# Substitutions in a minibinder against a peptidase M15A domain protein

The target was a peptidase M15A C-terminal domain-containing protein from Gammaproteobacteria, possibly represented here by a single domain.

Target sequence: MKHPLASQLIGWYQEKHHISIDNSPKAVESINSTLDLIETILLPVSKKFGEVKITYGFVSPELNRYIQKKSSSDTYPSIDQHAASELNQANKQICKRHGLACDFIVNGYEKHMDQVMLFIVNNLDFDKIYYYGNDRPLHVSVGNESERHLQVMNVSDKGRRIPGRKAYGNEAKVLAEELIL

Starting minibinder, 93 residues: MSEKEKEELEKLKERHRKDIQELVSLSKKLLEEGNKKLAAMLDLVVEIYEEDLSKEDDPEEFKKLAENRQKLVEKVLAEARKKVESGKKKKKK

The two are predicted to dock like this:
């Protein structure tokens, strides 16, 4: 395939689970968002750090319905921006927010994703980042609003995943630098 | 599968191939005109269509995939044709 990152973004579920579901984009805007995510985030990250592995990518309407029925593993994850501009069977947007998100790791940086997070915050345009720690995949999105929303995700004393500190715009850099200290 | 169903499948496959040819031609023209983003979009749709054809030995699966592409391809072709026609007018001026 001529676009290896696009192939990963589309094929991540089939590669992981060996299930034949059509996970290609159905909307022109979703294709644009896929290319924007690659050019704005994934290619610069790959150039700086090395090979990117998509752990959770694009979710088509078909895949979304399948995951919902299956009630994947322990929790049903929020769709966030993983369905881009795709429409459900009622012809309504699956995501509240346009753009495209992915979760990824960088080979050789699996325990240093804080360095990857800091690079994105300091050097690249992004819509949202969910940061789960230096040893977890990083959630990143692009979109028209380009909010620069950095959201820390913590684990409570009871083991629940809860939102922690957050920052927007230029304040995201301050938060990111504090997190690596 | 009946002879009529085989004929309908072959027409659908041929339409798929014809669309690939047009997408490739339009992508080339858009790239020559400097519209790299739209050209990349067409190239990705071509890759999706080529993957569909790799499954041509499964007629039920191919018909399902082709139906899923209909809206996307109609929009992409319309946008690309319009952009190429606009480019021809600018070059002639």
């Amino acid at each position: 395939m001529k676009h290896p990152l696009a192939s990963q973004l589309i094929g991540w579920y089939q590669e992981k689970h060996h299930i034949s579901i059509d996970n290609s984009p159905k909307a022109v805007e979703s294709i644009n968002s896929t290319l924007d995510l690659i050019e704005t985030i994934l290619l610069p990250v790959s150039k700086k750090f090395g090979e990117v592995k998509i752990t959770y990518g694009f979710v088509s309407p078909e895949l979304n319905r399948y995951i919902q029925k299956k009630s994947s593993s322990d929790t049903y994850p929020s769709i966030d921006q993983h369905a881009a501009s795709e429409l459900n069977q009622a012809n309504k947007q699956i995501c509240k927010r346009h753009g495209l998100a992915c979760d990824f790791i960088v080979n050789g940086y699996e325990k240093h994703m804080d360095q990857v997070m800091l690079f994105i915050v300091n050097n690249l345009d992004f819509d949202k980042i969910y940061y789960y720690g230096n040893d977890r995949p990083l959630h990143v999105s692009v979109g028209n609003e380009s909010e620069r929303h950095l959201q820390v995700m913590n684990v409570s004393d009871k083991g629940r995943r809860i939102p922690g500190r957050k920052a927007y715009g230029n304040e995201a850099k301050v938060l990111a630098e504090e997190l690596i200290l | 599968m009946s002879e009529k169903e085989k004929e309908e499948l072959e027409k659908l496959k041929e339409r798929h191939r014809k669309d690939i040819q047009e997408l490739v031609s339009l992508s080339k023209k858009l790239l020559e005109e400097g519209n790299k983003k739209l050209a990349a979009m067409l190239d990705l749709v071509v890759e999706i269509y080529e993957e569909d054809l790799s499954k041509e030995d499964d007629p039920e699966e191919f018909k399902k995939l082709a139906e899923n592409r209909q809206k996307l391809v109609e929009k992409v072709l319309a946008e690309a044709r319009k952009k190429v026609e606009s480019g021809k007018k600018k070059k002639k001026k």

The site comprised the target's N-terminal residues, a loop from Ser20 to Ala27, and a helical surface bearing Val28, Ile31, Asn32 and Leu35. Binder helix 2 lay against the N-terminus and the helical surface, while helices 3 and 4 met the loop and its surroundings.

All structures and binding effects were computed from predicted interfaces, not measured. Each candidate was built on, and compared with, the best design so far, called the reference.

## Candidate 1: p.Ile48Gln

In the prediction, p.Ile48Gln appeared severely detrimental to binding. Binder Ile48, in helix 2, had rested against target Ser24, whereas glutamine only grazed target Ile10, Ser24 and Pro25. A polar amide probably suited this spot poorly because it shed water without finding a hydrogen-bond partner. Ile48 was retained.

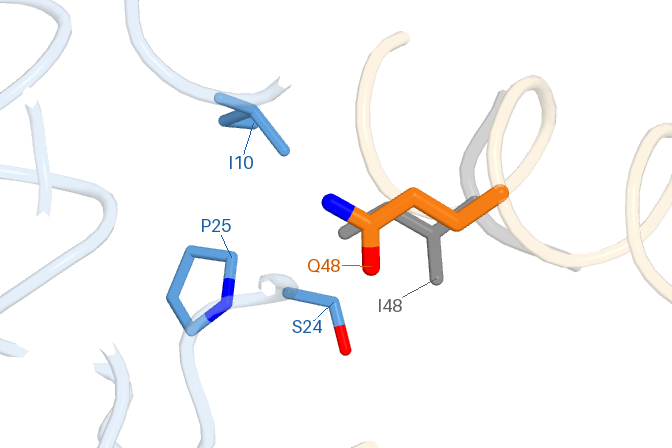
Binder p.Ile48Gln beside target Ile10, Ser24 and Pro25, with the old side chain gray, the new one orange and target residues blue. The close-ups each come from a single predicted structure, whose polar contacts are dashed; the text goes by what most predictions agree on, which may be fewer bonds.

## Candidate 2: p.Met41His and p.Arg69Asp

The predicted effect of p.Met41His with p.Arg69Asp was greatly reduced target engagement. In the reference, binder Met41 in helix 2 covered target Val28 and Ile31, and binder Arg69 in helix 4 made a salt bridge to target Asp22 and a hydrogen bond to target Ser24.

The candidate could not be placed reliably, so its contacts were unknown. Aspartate may have repelled target Asp22, and histidine may have matched the nonpolar patch poorly, but the effects could not be separated. Both were discarded.

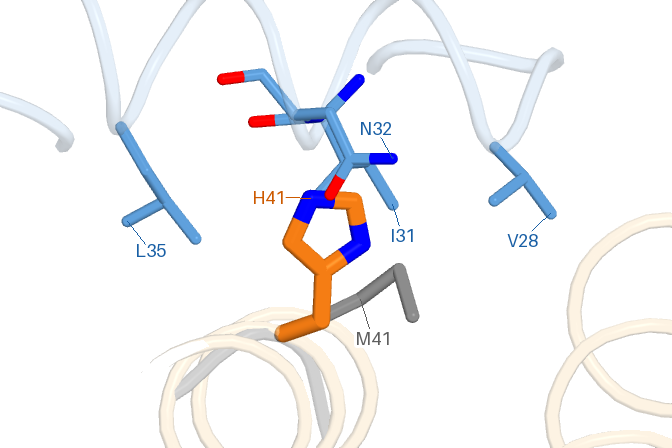
Binder p.Met41His, laid onto the reference's pose, with target Val28, Ile31, Asn32 and Leu35.

## Candidate 3: p.Met41Gln and p.Leu72Phe

The computed binding outcome for p.Met41Gln with p.Leu72Phe was a loss. Binder Gln41 lay against target Ile31, Asn32 and Leu35, no longer covering Val28. In helix 4, binder Phe72 kept leucine's contacts with target Lys26, Val28 and Ile31 and added Ala27. A polar amide among nonpolar side chains, or an oversized ring, could have outweighed the added contacts. Neither substitution was kept.

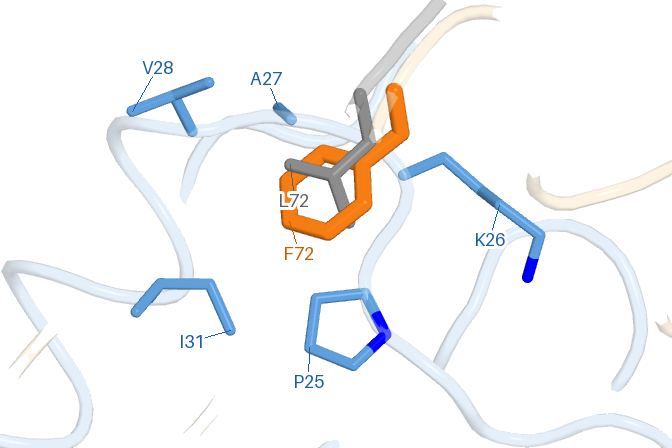
Binder p.Leu72Phe with target Pro25, Lys26, Ala27, Val28 and Ile31.

## Candidate 4: p.Glu79Trp

With p.Glu79Trp, the binder was predicted to grip the target about as well as before. Binder Glu79, in helix 4, had scarcely reached target Val28, and tryptophan settled against it. Binder Lys37 also gained a hydrogen bond to target Asn32. The ring may have been too peripheral to matter, and the reference stood.

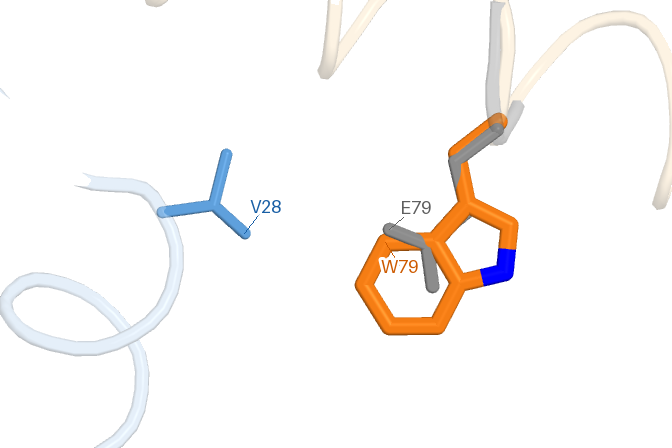
Binder p.Glu79Trp beside target Val28.

## Candidate 5: p.Arg69Lys

When p.Arg69Lys was introduced, predicted binding improved. Lysine preserved the salt bridge to target Asp22 and the hydrogen bond to target Ser24. Arginine had held its positive charge near target Lys26, whereas the shorter lysine made a packing contact with that residue. The likely benefit was less repulsion with the same polar partners. This candidate became the reference.

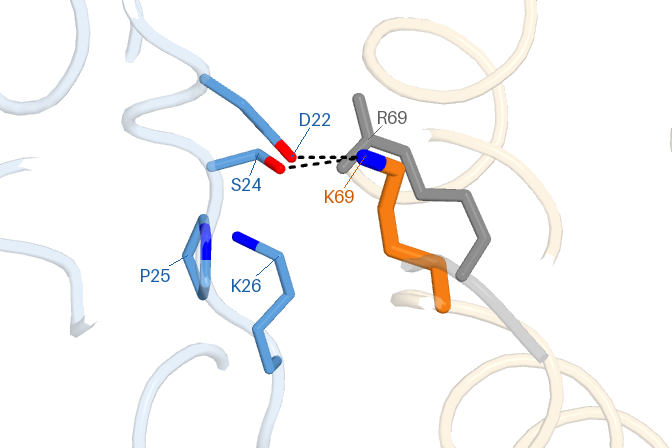
Binder p.Arg69Lys with target Asp22, Ser24, Pro25 and Lys26.

## Candidate 6: p.Leu65Phe and p.Asn68Gly

Together, p.Leu65Phe and p.Asn68Gly strengthened modelled binding. Binder Leu65, in helix 3, had touched target Asp22, while phenylalanine spread across Ser20, Ile21 and Asp22. In the adjoining binder loop, Asn68 had leaned on target Lys26 and hydrogen-bonded to target Glu62; glycine only brushed Lys26.

Binder Lys64 gained a hydrogen bond to the backbone of target Ser20, although binder Asp52 came near the like-charged target Asp22. The broader ring, a more flexible turn, or both may have helped. Both substitutions were carried forward.

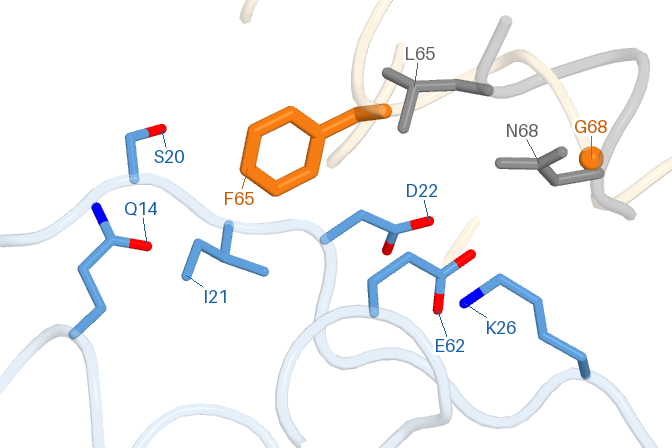
Binder p.Leu65Phe and p.Asn68Gly with target Gln14, Ser20, Ile21, Asp22, Lys26 and Glu62.

## Candidate 7: p.Glu47Met and p.Phe65Leu

The pairing of p.Glu47Met and p.Phe65Leu appeared inconsequential for predicted binding. Binder Glu47, in helix 2, had hydrogen-bonded to target Lys2 and His3; methionine instead lay against target Ser7. Restoring binder Leu65 gave up target Ser20 and Ile21, while binder Asp52 moved clear of target Asp22. Gains and losses may have cancelled, but the result cautioned against crediting Phe65 alone for the previous improvement. The reference was unchanged.

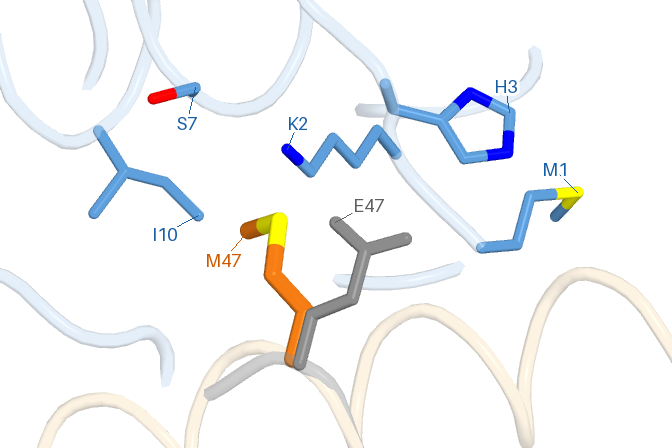
Binder p.Glu47Met with target Met1, Lys2, His3, Ser7 and Ile10.

## Candidate 8: p.Val76Ile

The computed effect of p.Val76Ile was improved target engagement. Both side chains at this helix 4 position only skimmed target Val28, so direct contact did not explain the gain. Elsewhere, binder Lys37 gained a hydrogen bond to target Asn32, and binder Met41 shifted from target Val28 to Asn32 and Leu35. The larger side chain may have adjusted how the binder's helices sat together. Ile76 joined the reference.

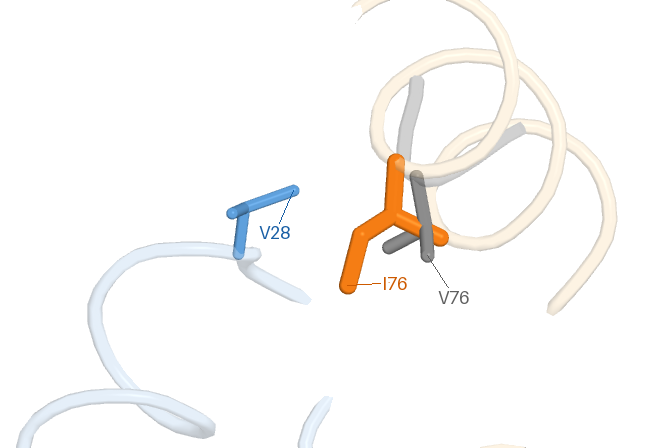
Binder p.Val76Ile near target Val28.

## Candidate 9: p.Glu47Ile

For p.Glu47Ile, the predicted binding outcome was a loss. Binder Glu47 had nestled against target Met1, Lys2 and His3, hydrogen-bonding to the backbone of Lys2 and His3 and to the His3 side chain. Isoleucine merely rested on His3.

Lost hydrogen bonds were probably not the whole explanation, since methionine had also given them up in candidate 7. Rigid, beta-branched isoleucine may have been less able to find substitute contacts. Glu47 stayed.

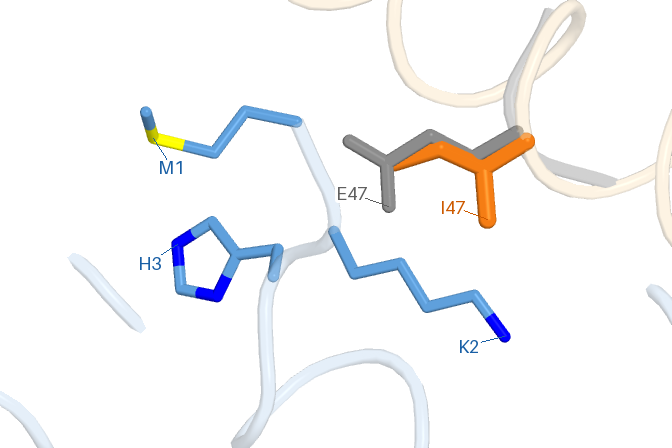
Binder p.Glu47Ile with target Met1, Lys2 and His3.

## Candidate 10: p.Lys4Glu and p.Lys37Arg

With p.Lys4Glu and p.Lys37Arg, the binder's modelled grip was about the same. Binder position 4, in helix 1, made no lasting target contact with either charge. In helix 2, binder Arg37 kept the hydrogen bond to target Asn32, reached target Leu35 and formed a salt bridge with target Glu39. Exposed salt bridges often contribute little because water competes for both charges, which may have applied here. Neither substitution was adopted.

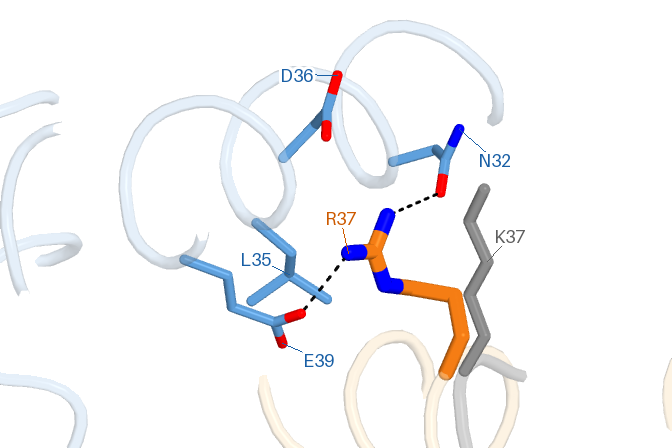
Binder p.Lys37Arg with target Asn32, Leu35, Asp36 and Glu39.

## Candidate 11: p.Lys37Arg and p.Glu47Met

When p.Lys37Arg and p.Glu47Met were introduced, predicted binding was left essentially unchanged. Binder Arg37 added contact with target Leu35 and salt bridges to target Asp36 and Glu39. Binder Met47 exchanged glutamate's N-terminal hydrogen bonds for contact with target Ala6. Flexible methionine again seemed to find another resting place, though arginine could have masked a cost. The reference stood.

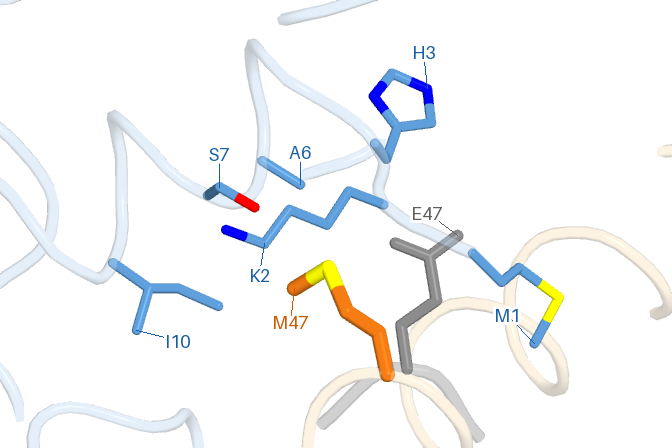
Binder p.Glu47Met with target Met1, Lys2, His3, Ala6, Ser7 and Ile10.

## Candidate 12: p.Lys37Arg and p.Glu79Leu

Combining p.Lys37Arg with p.Glu79Leu left computed binding much as it was. Binder Arg37 again engaged target Asn32, Leu35 and Glu39, while binder Leu79, like glutamate, hardly reached target Val28. Hydrogen bonds from binder Lys64 to target Ser20 and from binder Lys69 to target Ser24 disappeared, perhaps offsetting any gain. The pair was not kept.

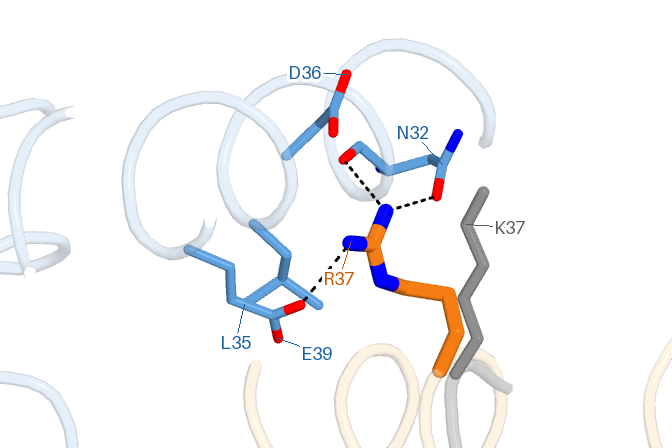
Binder p.Lys37Arg beside target Asn32, Leu35, Asp36 and Glu39.

## Candidate 13: p.Glu85Ala

In the model, p.Glu85Ala appeared inconsequential for binding. Neither side chain at this position, late in binder helix 4, held a target contact, which probably explained the indifference. Elsewhere, binder Lys64 gained a hydrogen bond to target Ser20, and binder Glu47 lost one to target His3. Glu85 was retained.

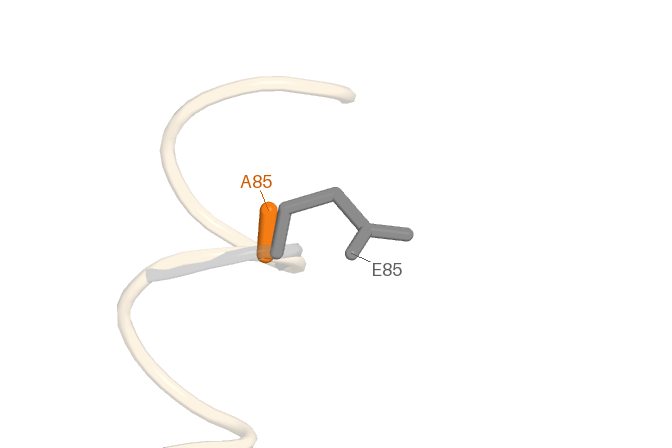
Binder p.Glu85Ala, with no target residue near enough to draw.

## Candidate 14: p.Leu31Glu

Predicted target engagement after p.Leu31Glu was comparable to the reference. Binder position 31, in helix 1, had no persistent target contact before or after. Even a switch from nonpolar to charged seemed tolerable away from the interface, but it was not carried forward.

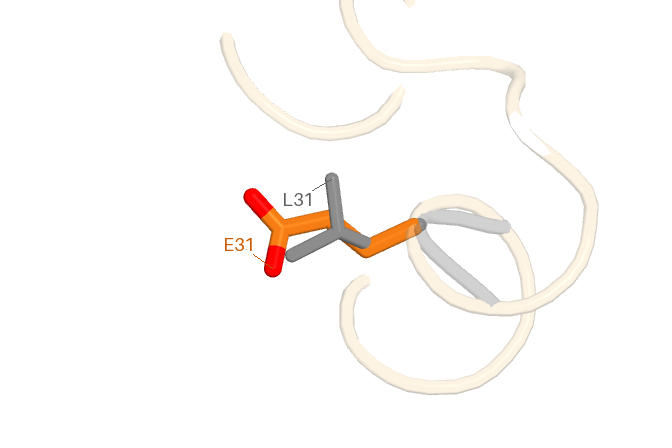
Binder p.Leu31Glu, with no target residue close enough to show.

## Candidate 15: p.Lys37Arg and p.Phe62Tyr

The computed binding outcome for p.Lys37Arg with p.Phe62Tyr was a wash. Binder Arg37 once more kept target Asn32 and added target Leu35 and Glu39. Binder position 62, in helix 3, did not consistently meet the target with either ring, so the new hydroxyl apparently had little to offer. The reference was unchanged.

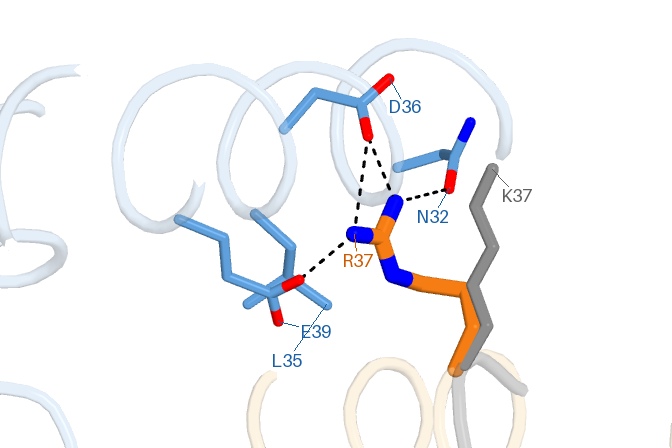
Binder p.Lys37Arg near target Asn32, Leu35, Asp36 and Glu39.

## Candidate 16: p.Lys75Asn

With p.Lys75Asn, the binder was expected to grip the target about equally well. Binder Lys75, in helix 4, had lain against target Val28, which the shorter asparagine only grazed. Binder Lys69 also lost its hydrogen bond to target Ser24. Neither contact seemed essential, and the substitution was not adopted.

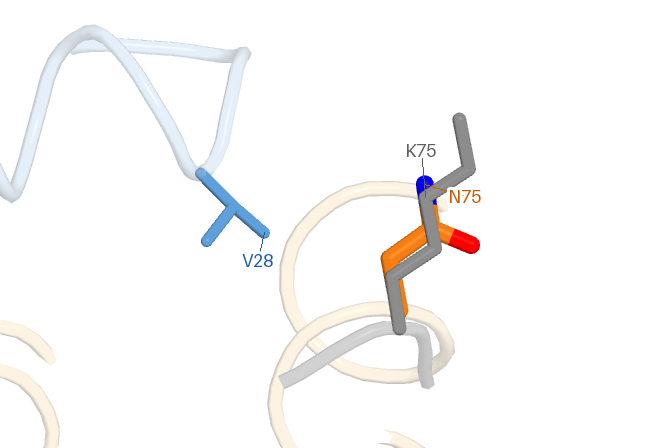
Binder p.Lys75Asn beside target Val28.

## The resulting design

The best design was candidate 8, carrying p.Leu65Phe, p.Asn68Gly, p.Arg69Lys and p.Val76Ile. Its predicted binding was far better than that of the starting design, and its interface was modelled with confidence.

Final sequence: MSEKEKEELEKLKERHRKDIQELVSLSKKLLEEGNKKLAAMLDLVVEIYEEDLSKEDDPEEFKKFAEGKQKLVEKILAEARKKVESGKKKKKK

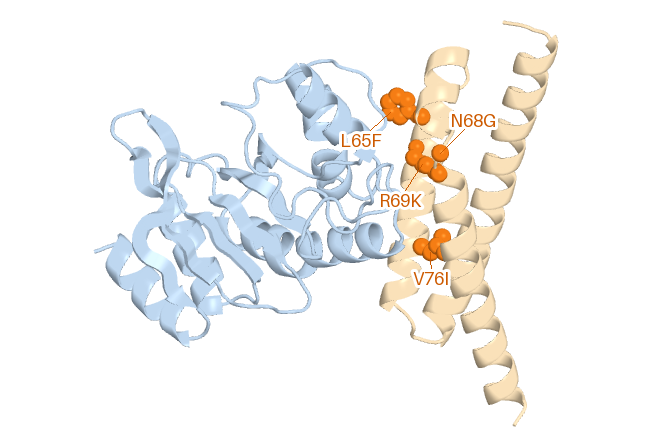
The whole final complex, with the target pale blue, the binder pale orange and side chains that differ from the start as orange spheres.

## What this target wants from a binder

Along binder helix 2, the predictions favored a nonpolar face. Met41, Leu44 and Val45 gathered around target Ile31, and Ile48 met target Ile10 and Ser24. Candidates with polar replacements at binder positions 48 or 41 fared worse, although position 41 was never changed alone. At binder position 47, glutamate suited the target's N-terminus, methionine was tolerated in paired substitutions, and isoleucine was disfavored.

At the target loop, the predictions favored lysine over arginine at binder position 69, pairing with target Asp22 beside target Lys26; an acidic residue there looked risky. Binder Phe65 and Gly68 were favored as a pair. Binder Leu72 covered target Lys26 to Val28, with no evidence for enlarging it, and binder Ile76 seemed to help indirectly.

The predictions offered little reward for extra salt bridges at binder position 37, nonpolar bulk at 79, or the substitutions tried away from the interface. They favored keeping the central face nonpolar and fitting charge and shape closely to the loop around target Asp22.